A binder for the Uma2 family endonuclease from the Terrabacteria group has to cover a chemically uneven surface. The site is built from helices and an adjoining strand, with aromatic, aliphatic, polar and charged groups close together. Burying the nonpolar parts is generally favorable, but any polar group buried with them gives up its water, and the interface has to repay that cost.

The target sequence is: MAYGKQDAVPGLENGDHLTQVEFHRRYAALGEEIKAELVEGIVHMPSPTRMNHARAHAAIIGWLSFYSAYTSGTELADNATVILDGDNEVQPDVLLRKVEGGSSRVNDEDYVVGPPELIVEIASSSAAYDLYEKRNAYRRNGVQEYMVWTLHENAIHWFRLHEGRYVQVEPDDTGVIRSQVFPGLWLNVPALLRHDLPTVLATLQAGMDAQQRPGPGGPGAAAASTEDAAE

The starting design, a minibinder of 81 residues, is: MKMEITVEELEYEGETYTAHIGRLENKSGKLKVVGAAFEVEDDIYPVAFDDLDADYDDLTLEELLELAKEQSKKSFVLRFD

Computed backbone of the complex, before any changes:
């Protein structure tokens, strides 16, 4: 069979060793529906998404979309391409980034470059991949907070960057984890793990209410600022 | 002033959805919809408010749900905005 000129760009295979530049070149030639990542120079092509992953993913989006709607200057994305360094180009399940004043930007190809402030990964089977290889790549690149939902254990692992190391954050005595990089972003861990979105959102509302939204120079009218900054 | 997330039930196309609607009071005292997510069984349909605020304030719950379901067919748009 003749395939025209597609042989000019080699394909991707799980386990290939590539630089980010070569990975990106090959990945750009694939169909948009194909998920592939480069982590520490190794190509990973995951299996098709299962429903338990999709349900967990939707719960995280439900939680973070309300935070973003009330917090100006934040941007939520799912499965967006993030270029971190010469060995790492990833597609995290969910990211939340500061649109301005943060450590990431959107480049001319419409990809995120540099570390988003929060990355969430949902691990179906291989917790070691997300808890070691990806965690190390995110730590080295300055991802301030990294959350892993391990579906097999049904557990949340929340890491916060401190002086080049990830410190694991534990829920308080009421089951709540509070983001350090996103004020008011509270997570009711037991509620999330049981897919209790009403309780997740009630806890989020309490966190945002507790913020008291001190304005650095005008955001005392935070309602208008929040809507404008949702870009 | 205050943000409020309310829970409402919505019958749509033979299914019962749980609607989570986030509102924020502006300076004139008017409540504006700034967030929405719809649950049915094990599925969640959040609304992406990727345009500015005016058009979303006039939508009914059914129209918000229709928007959420349409956006879920094109989740790539959310990833780039």

All structures and binding effects described here are computed predictions, and experiments might tell a different story.

In the starting complex, binder residues M3, I5, L24, V34 and A37 gather around the target's F66 and Y70. The binder's H20 and E39 face the target helix bearing L197, P198 and L201, while its D42, I44 and P46 follow the target from R55 to I61. Each trial makes one edit to the baseline, the best design so far.

Trial 1 makes the edit M3Y, which is predicted to diminish binding. The methionine lies in a binder loop and rests against the target's Y70 and M208. With tyrosine there, the binder cannot be placed reliably. A rigid ring may be unable to follow a space that a flexible chain can fit, and the starting design remains the baseline.

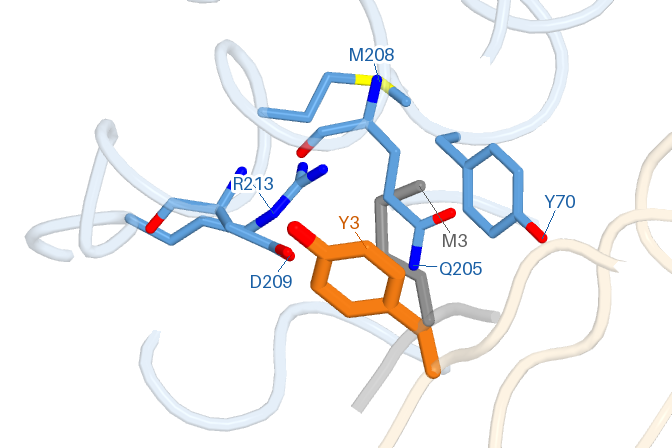
M3Y is overlaid on the earlier pose, with the old side chain in gray, the new one in orange and target residues Y70, Q205 and M208 in blue. Here and below, any dashes link polar atoms that lie close in one sampled model; the text counts only contacts that most of the models share.

In trial 2, E39Q is predicted to boost binding greatly. The glutamate, on the binder's third strand, lies against the target's L197, whereas glutamine makes a hydrogen bond to the backbone of the target's H195. The binder's D42 also shifts its packing from R55 to H195 on the target. An amide keeps the reach of glutamate, drops its charge and can donate a hydrogen bond, which plausibly suits a backbone partner beside a nonpolar patch. The edit enters the baseline.

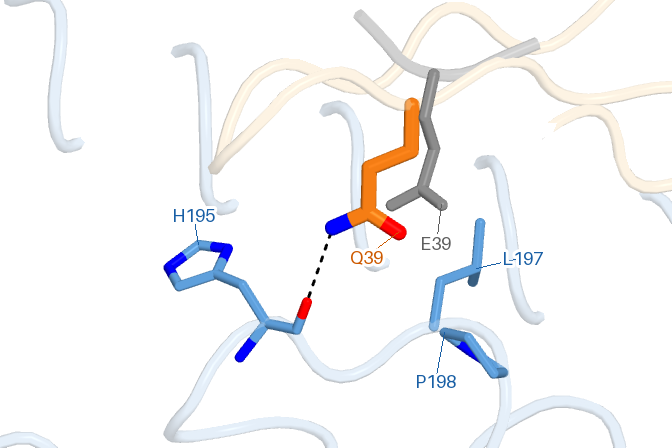
E39Q is shown with target residues H195, L197 and P198.

P46T, in trial 3, is predicted to diminish binding sharply. The proline sits on the fourth strand and touches the target's I61, and the threonine variant has no dependable bound arrangement. The edit adds a hydroxyl near a hydrocarbon surface and releases proline's restraint on the backbone, either of which could be costly.

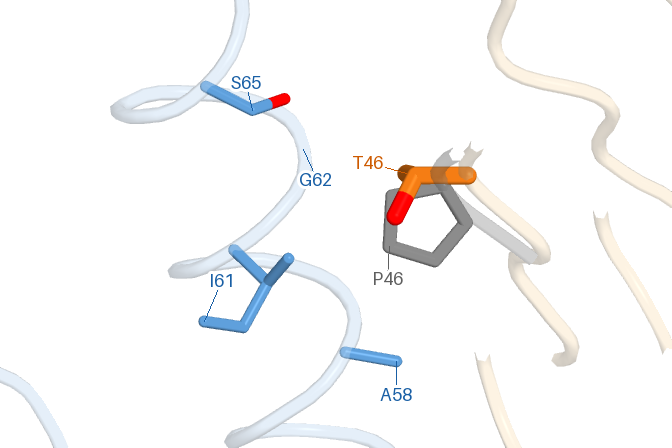
P46T appears beside the target's A58, I61, G62 and S65.

Trial 4 tests I44Q, and this is predicted to diminish binding greatly. Also on the fourth strand, the isoleucine meets the target's A58, A59 and L197, bridging two helices. The glutamine's contacts are uncertain, but none of those target side chains can accept or donate a hydrogen bond, so an amide would probably lose water without compensation.

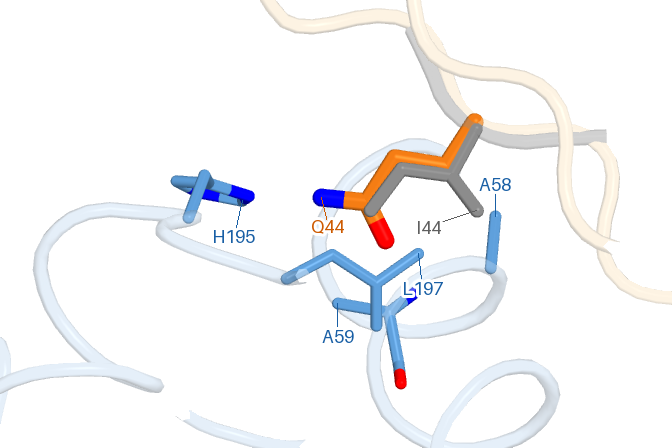
I44Q is superimposed on the earlier pose near target residues A58, A59, H195 and L197.

With P46W, trial 5 is predicted to diminish binding severely. The compact proline contact with the target's I61 gives way to a complex that cannot be modelled with confidence. Tryptophan offers much more nonpolar surface, but that helps only where it fits, and the helix may be too close here.

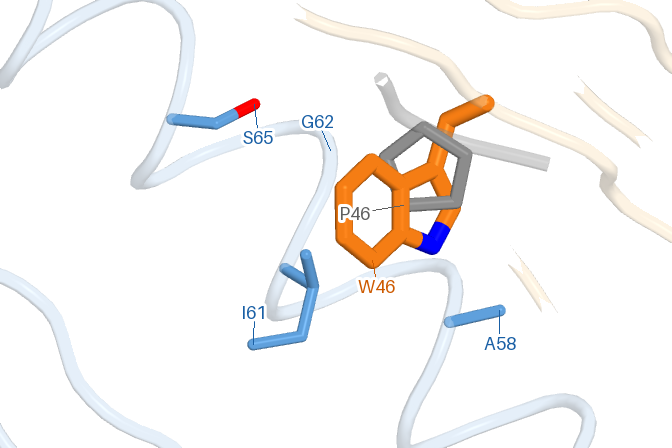
P46W is shown against the target's A58, I61, G62 and S65.

The edit in trial 6, D43N, is predicted to leave binding essentially unchanged. On the fourth strand, the aspartate's salt bridge to the target's R55 becomes a hydrogen bond from asparagine to the same arginine. One polar interaction seems to stand in for the other, suggesting that the charge adds little. The baseline keeps D43.

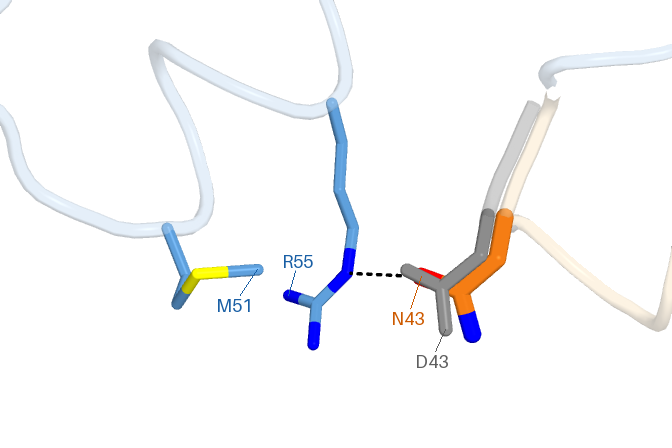
D43N is drawn with target residues M51 and R55.

Trial 7 introduces H20K, which is predicted to diminish binding strongly. In the baseline, this second-strand histidine lays its ring against the target's L197, P198 and L201. No trustworthy placement emerges for the lysine variant. The likely difficulty is that a flat ring is exchanged for a mobile, charged chain on a nonpolar patch.

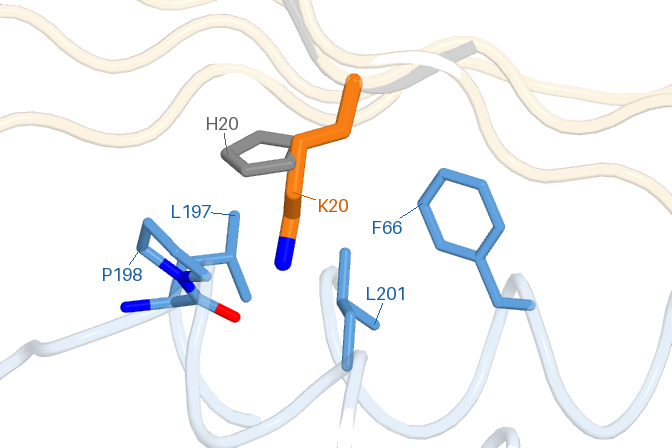
H20K is overlaid on the earlier pose beside the target's F66, L197, P198 and L201.

In trial 8, V34N is predicted to diminish binding by a wide margin. The valine, on the third strand, sits against the target's A69 and Y70, which asparagine only grazes. Elsewhere, the binder's L78 loses its packing with the target's L76. A polar amide appears to be a poor substitute for valine's methyl groups, and the loosening may spread beyond the edited position.

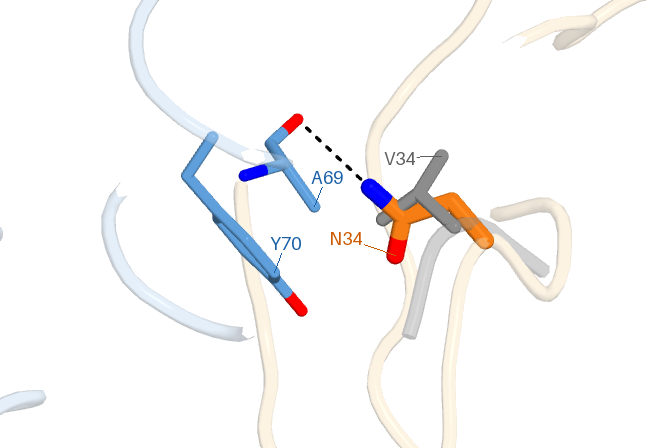
V34N appears with target residues A69 and Y70.

M3I, the edit in trial 9, is predicted to diminish binding greatly. Methionine reaches the target's Y70 and M208, while the isoleucine variant's position is unresolved. Isoleucine is hydrophobic too, but it is shorter and branches near the backbone. Taken with M3Y, this suggests a need for a long, pliable side chain.

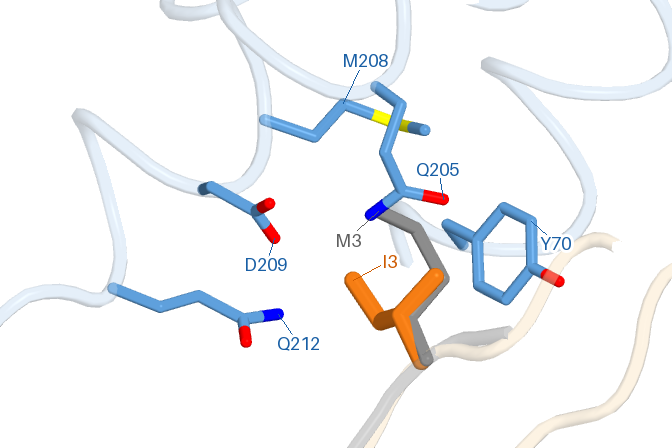
M3I is shown among the target's Y70, Q205, M208 and Q212.

Trial 10 makes the reverse exchange at another position, I44M, and is predicted to diminish binding steeply. No well-defined arrangement replaces isoleucine's contacts with the target's A58, A59 and L197. Since polar glutamine and nonpolar methionine both fare badly, polarity cannot be the whole explanation. Isoleucine's branched shape and its preference for strands may both matter.

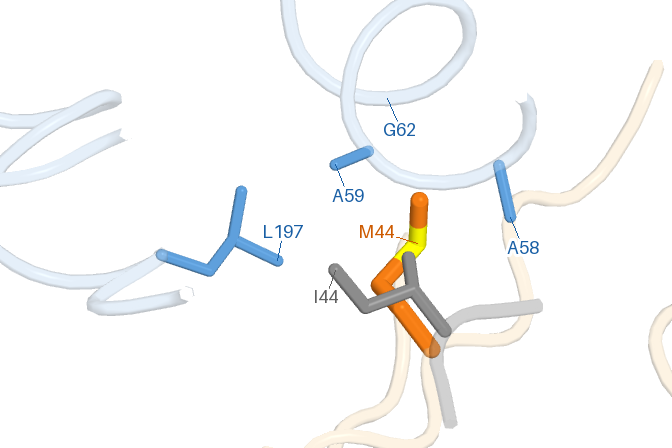
I44M is drawn beside target residues A58, A59, G62 and L197.

In trial 11, G22Y is predicted to diminish binding heavily. The glycine, on the second strand, makes only glancing contact with the target's F66 and Y70, and the tyrosine variant cannot be positioned with any certainty. Sparse contact need not mean a roomy cavity, and the ring probably crowds the interface.

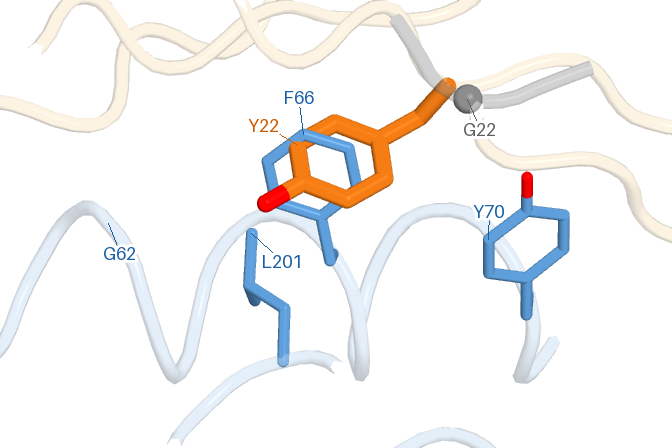
G22Y is superimposed on the earlier pose with the target's G62, F66, Y70 and L201.

Trial 12, P46Y, is predicted to diminish binding greatly. Proline's contact with the target's I61 again has no reliable counterpart in the variant. With threonine and two aromatic residues all doing poorly, the simplest inference is that proline's compact ring or its backbone geometry is hard to replace.

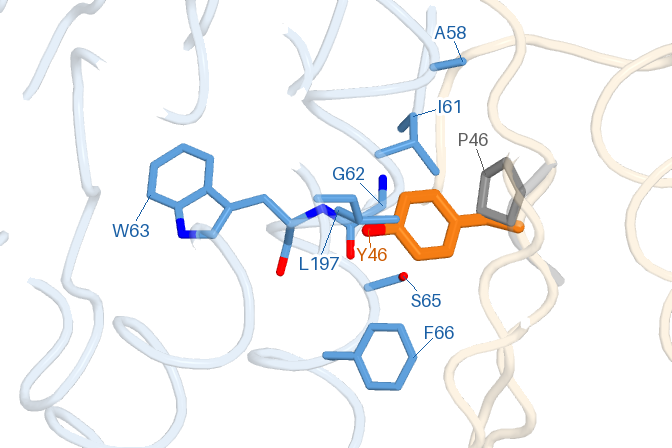
P46Y is overlaid on the earlier pose near target residues A58, I61, G62, S65 and F66.

Q39Y follows in trial 13 and is predicted to diminish binding sharply. Glutamine hydrogen bonds to the backbone of the target's H195, whereas the tyrosine variant's contacts remain undefined. Tyrosine can also donate a hydrogen bond, but its hydroxyl sits at the far end of a bulky ring, probably out of position for this partner.

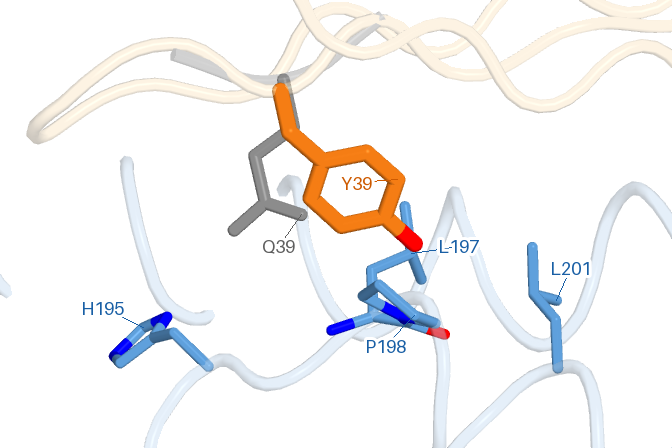
Q39Y is set on the earlier pose beside the target's H195, L197, P198 and L201.

For trial 14 the edit is R23Y, which is predicted to diminish binding severely. This second-strand arginine takes part in a backbone hydrogen bond with the target's Y70, and the variant yields no convincing complex. Such a bond could in principle survive a change of side chain, so the contacts do not explain the loss.

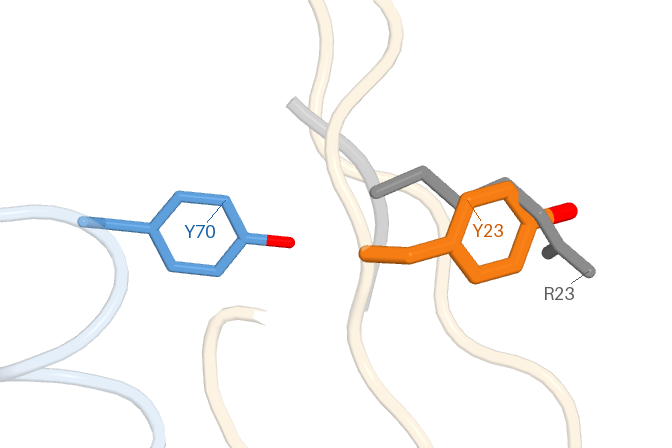
R23Y is superimposed on the earlier pose next to the target's Y70.

Trial 15 tests H20F, which is predicted to boost binding. Phenylalanine covers the same target residues as histidine, L197, P198 and L201, and its hydrocarbon ring probably suits them better than either a polar ring or lysine's charge. Contacts also shift elsewhere. The binder's M3 gains the target's F66 and A69, while the target's Y70 loses its packing with binder residues I5 and V34 and its backbone hydrogen bond with R23. The net effect is favorable, and F20 joins Q39 in the baseline.

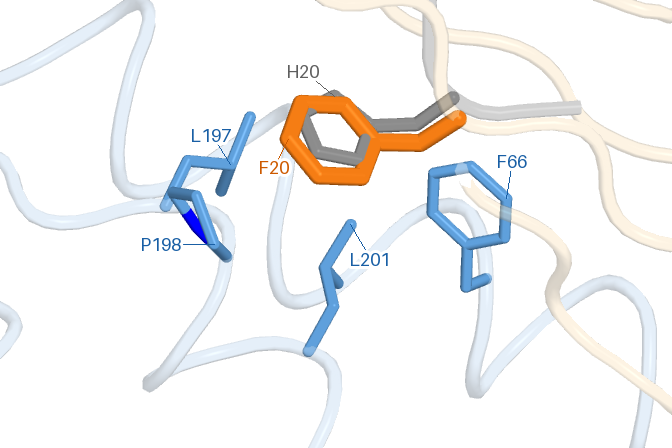
H20F is shown with target residues F66, L197, P198 and L201.

In trial 16, G35V is predicted to boost binding. The third-strand glycine scarcely reaches the target's F66, but valine settles against S65, F66 and A69. The binder's I5 also gains packing with the target's Q205, and the binder's F76 with the target's S65 and L76. Valine plausibly fills a small gap and steadies the strand, since it favors that conformation more than glycine does. The edit is carried forward.

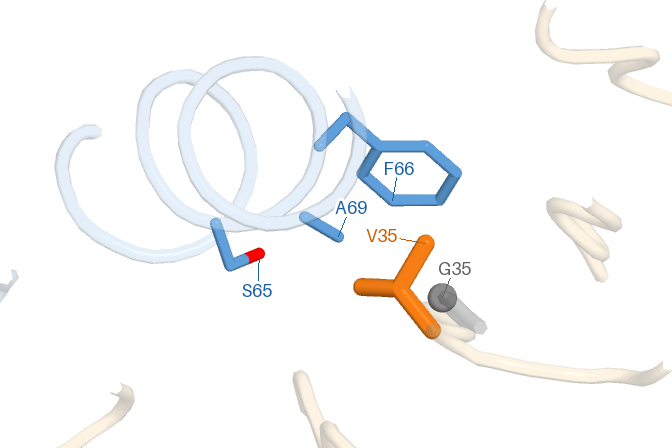
G35V appears against the target's S65, F66 and A69.

Q39D, in trial 17, is predicted to diminish binding greatly. Glutamine's hydrogen bond to the target's H195 backbone gives way to an uncertain placement. Aspartate is shorter, negatively charged and normally unable to donate a side-chain hydrogen bond. Alongside glutamate and tyrosine, it points to a preference for a neutral donor of glutamine's size.

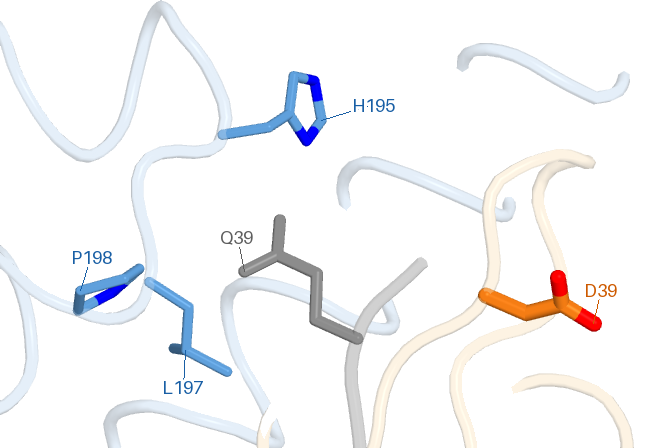
Q39D is overlaid on the earlier pose with target residues H195, L197 and P198.

Trial 18 makes the edit F80D and is predicted to diminish binding strongly. On the fifth strand, the phenylalanine touches the target's A69 while its backbone pairs with that of the target's G73. The aspartate variant has no reliably modelled fit. Replacing the ring with a carboxylate probably removes nonpolar contact and may unsettle the pairing, and the baseline retains F80.

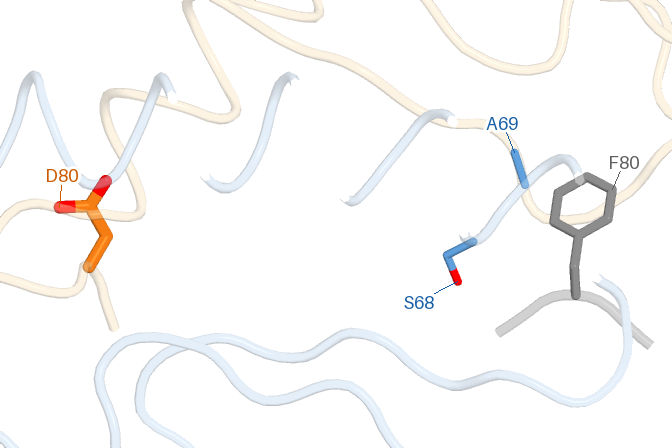
F80D is set on the earlier pose near the target's S68 and A69.

The best design combines E39Q, H20F and G35V, has a confidently modelled interface and is predicted to bind far better than the start. Its sequence is: MKMEITVEELEYEGETYTAFIGRLENKSGKLKVVVAAFQVEDDIYPVAFDDLDADYDDLTLEELLELAKEQSKKSFVLRFD

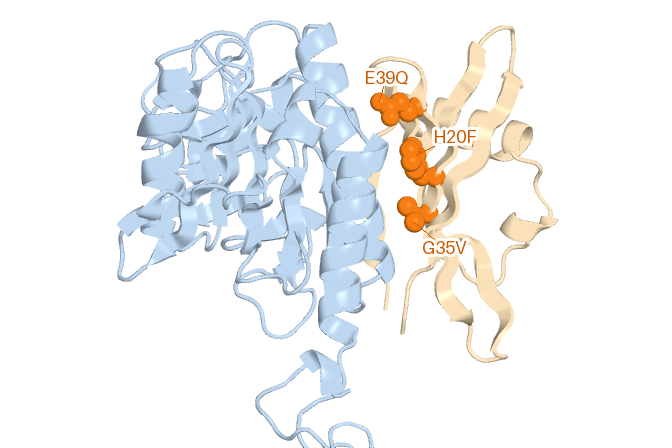
The whole final complex is shown with the target in pale blue, the binder in pale orange and the side chains that differ from the start as orange spheres.

For this target, the predictions favor a closely fitted nonpolar face laid across the helices. On the binder, that means a hydrophobic ring at position 20 for the target's L197, P198 and L201, valines at 34 and 35 near the target's A69, and a flexible methionine at 3 reaching the target's Y70 and M208. Branched isoleucine is preferred at binder position 44 and compact proline at 46. The fifth strand extends the interface by pairing its backbone with the target's strand while presenting F76, L78 and F80, of which only F80 is tested.

Among the binder's polar positions, the predictions favor a neutral glutamine at 39 for the target's H195 backbone, accept aspartate or asparagine at 43 for the target's R55, and prefer arginine to tyrosine at 23 for unclear reasons. They weigh against polar or charged replacements on the nonpolar face, acids at 39, and large rings at 3, 22, 39 and 46. Even exchanges between methionine and isoleucine are costly at 3 and 44, so shape appears to deserve as much care as hydrophobicity.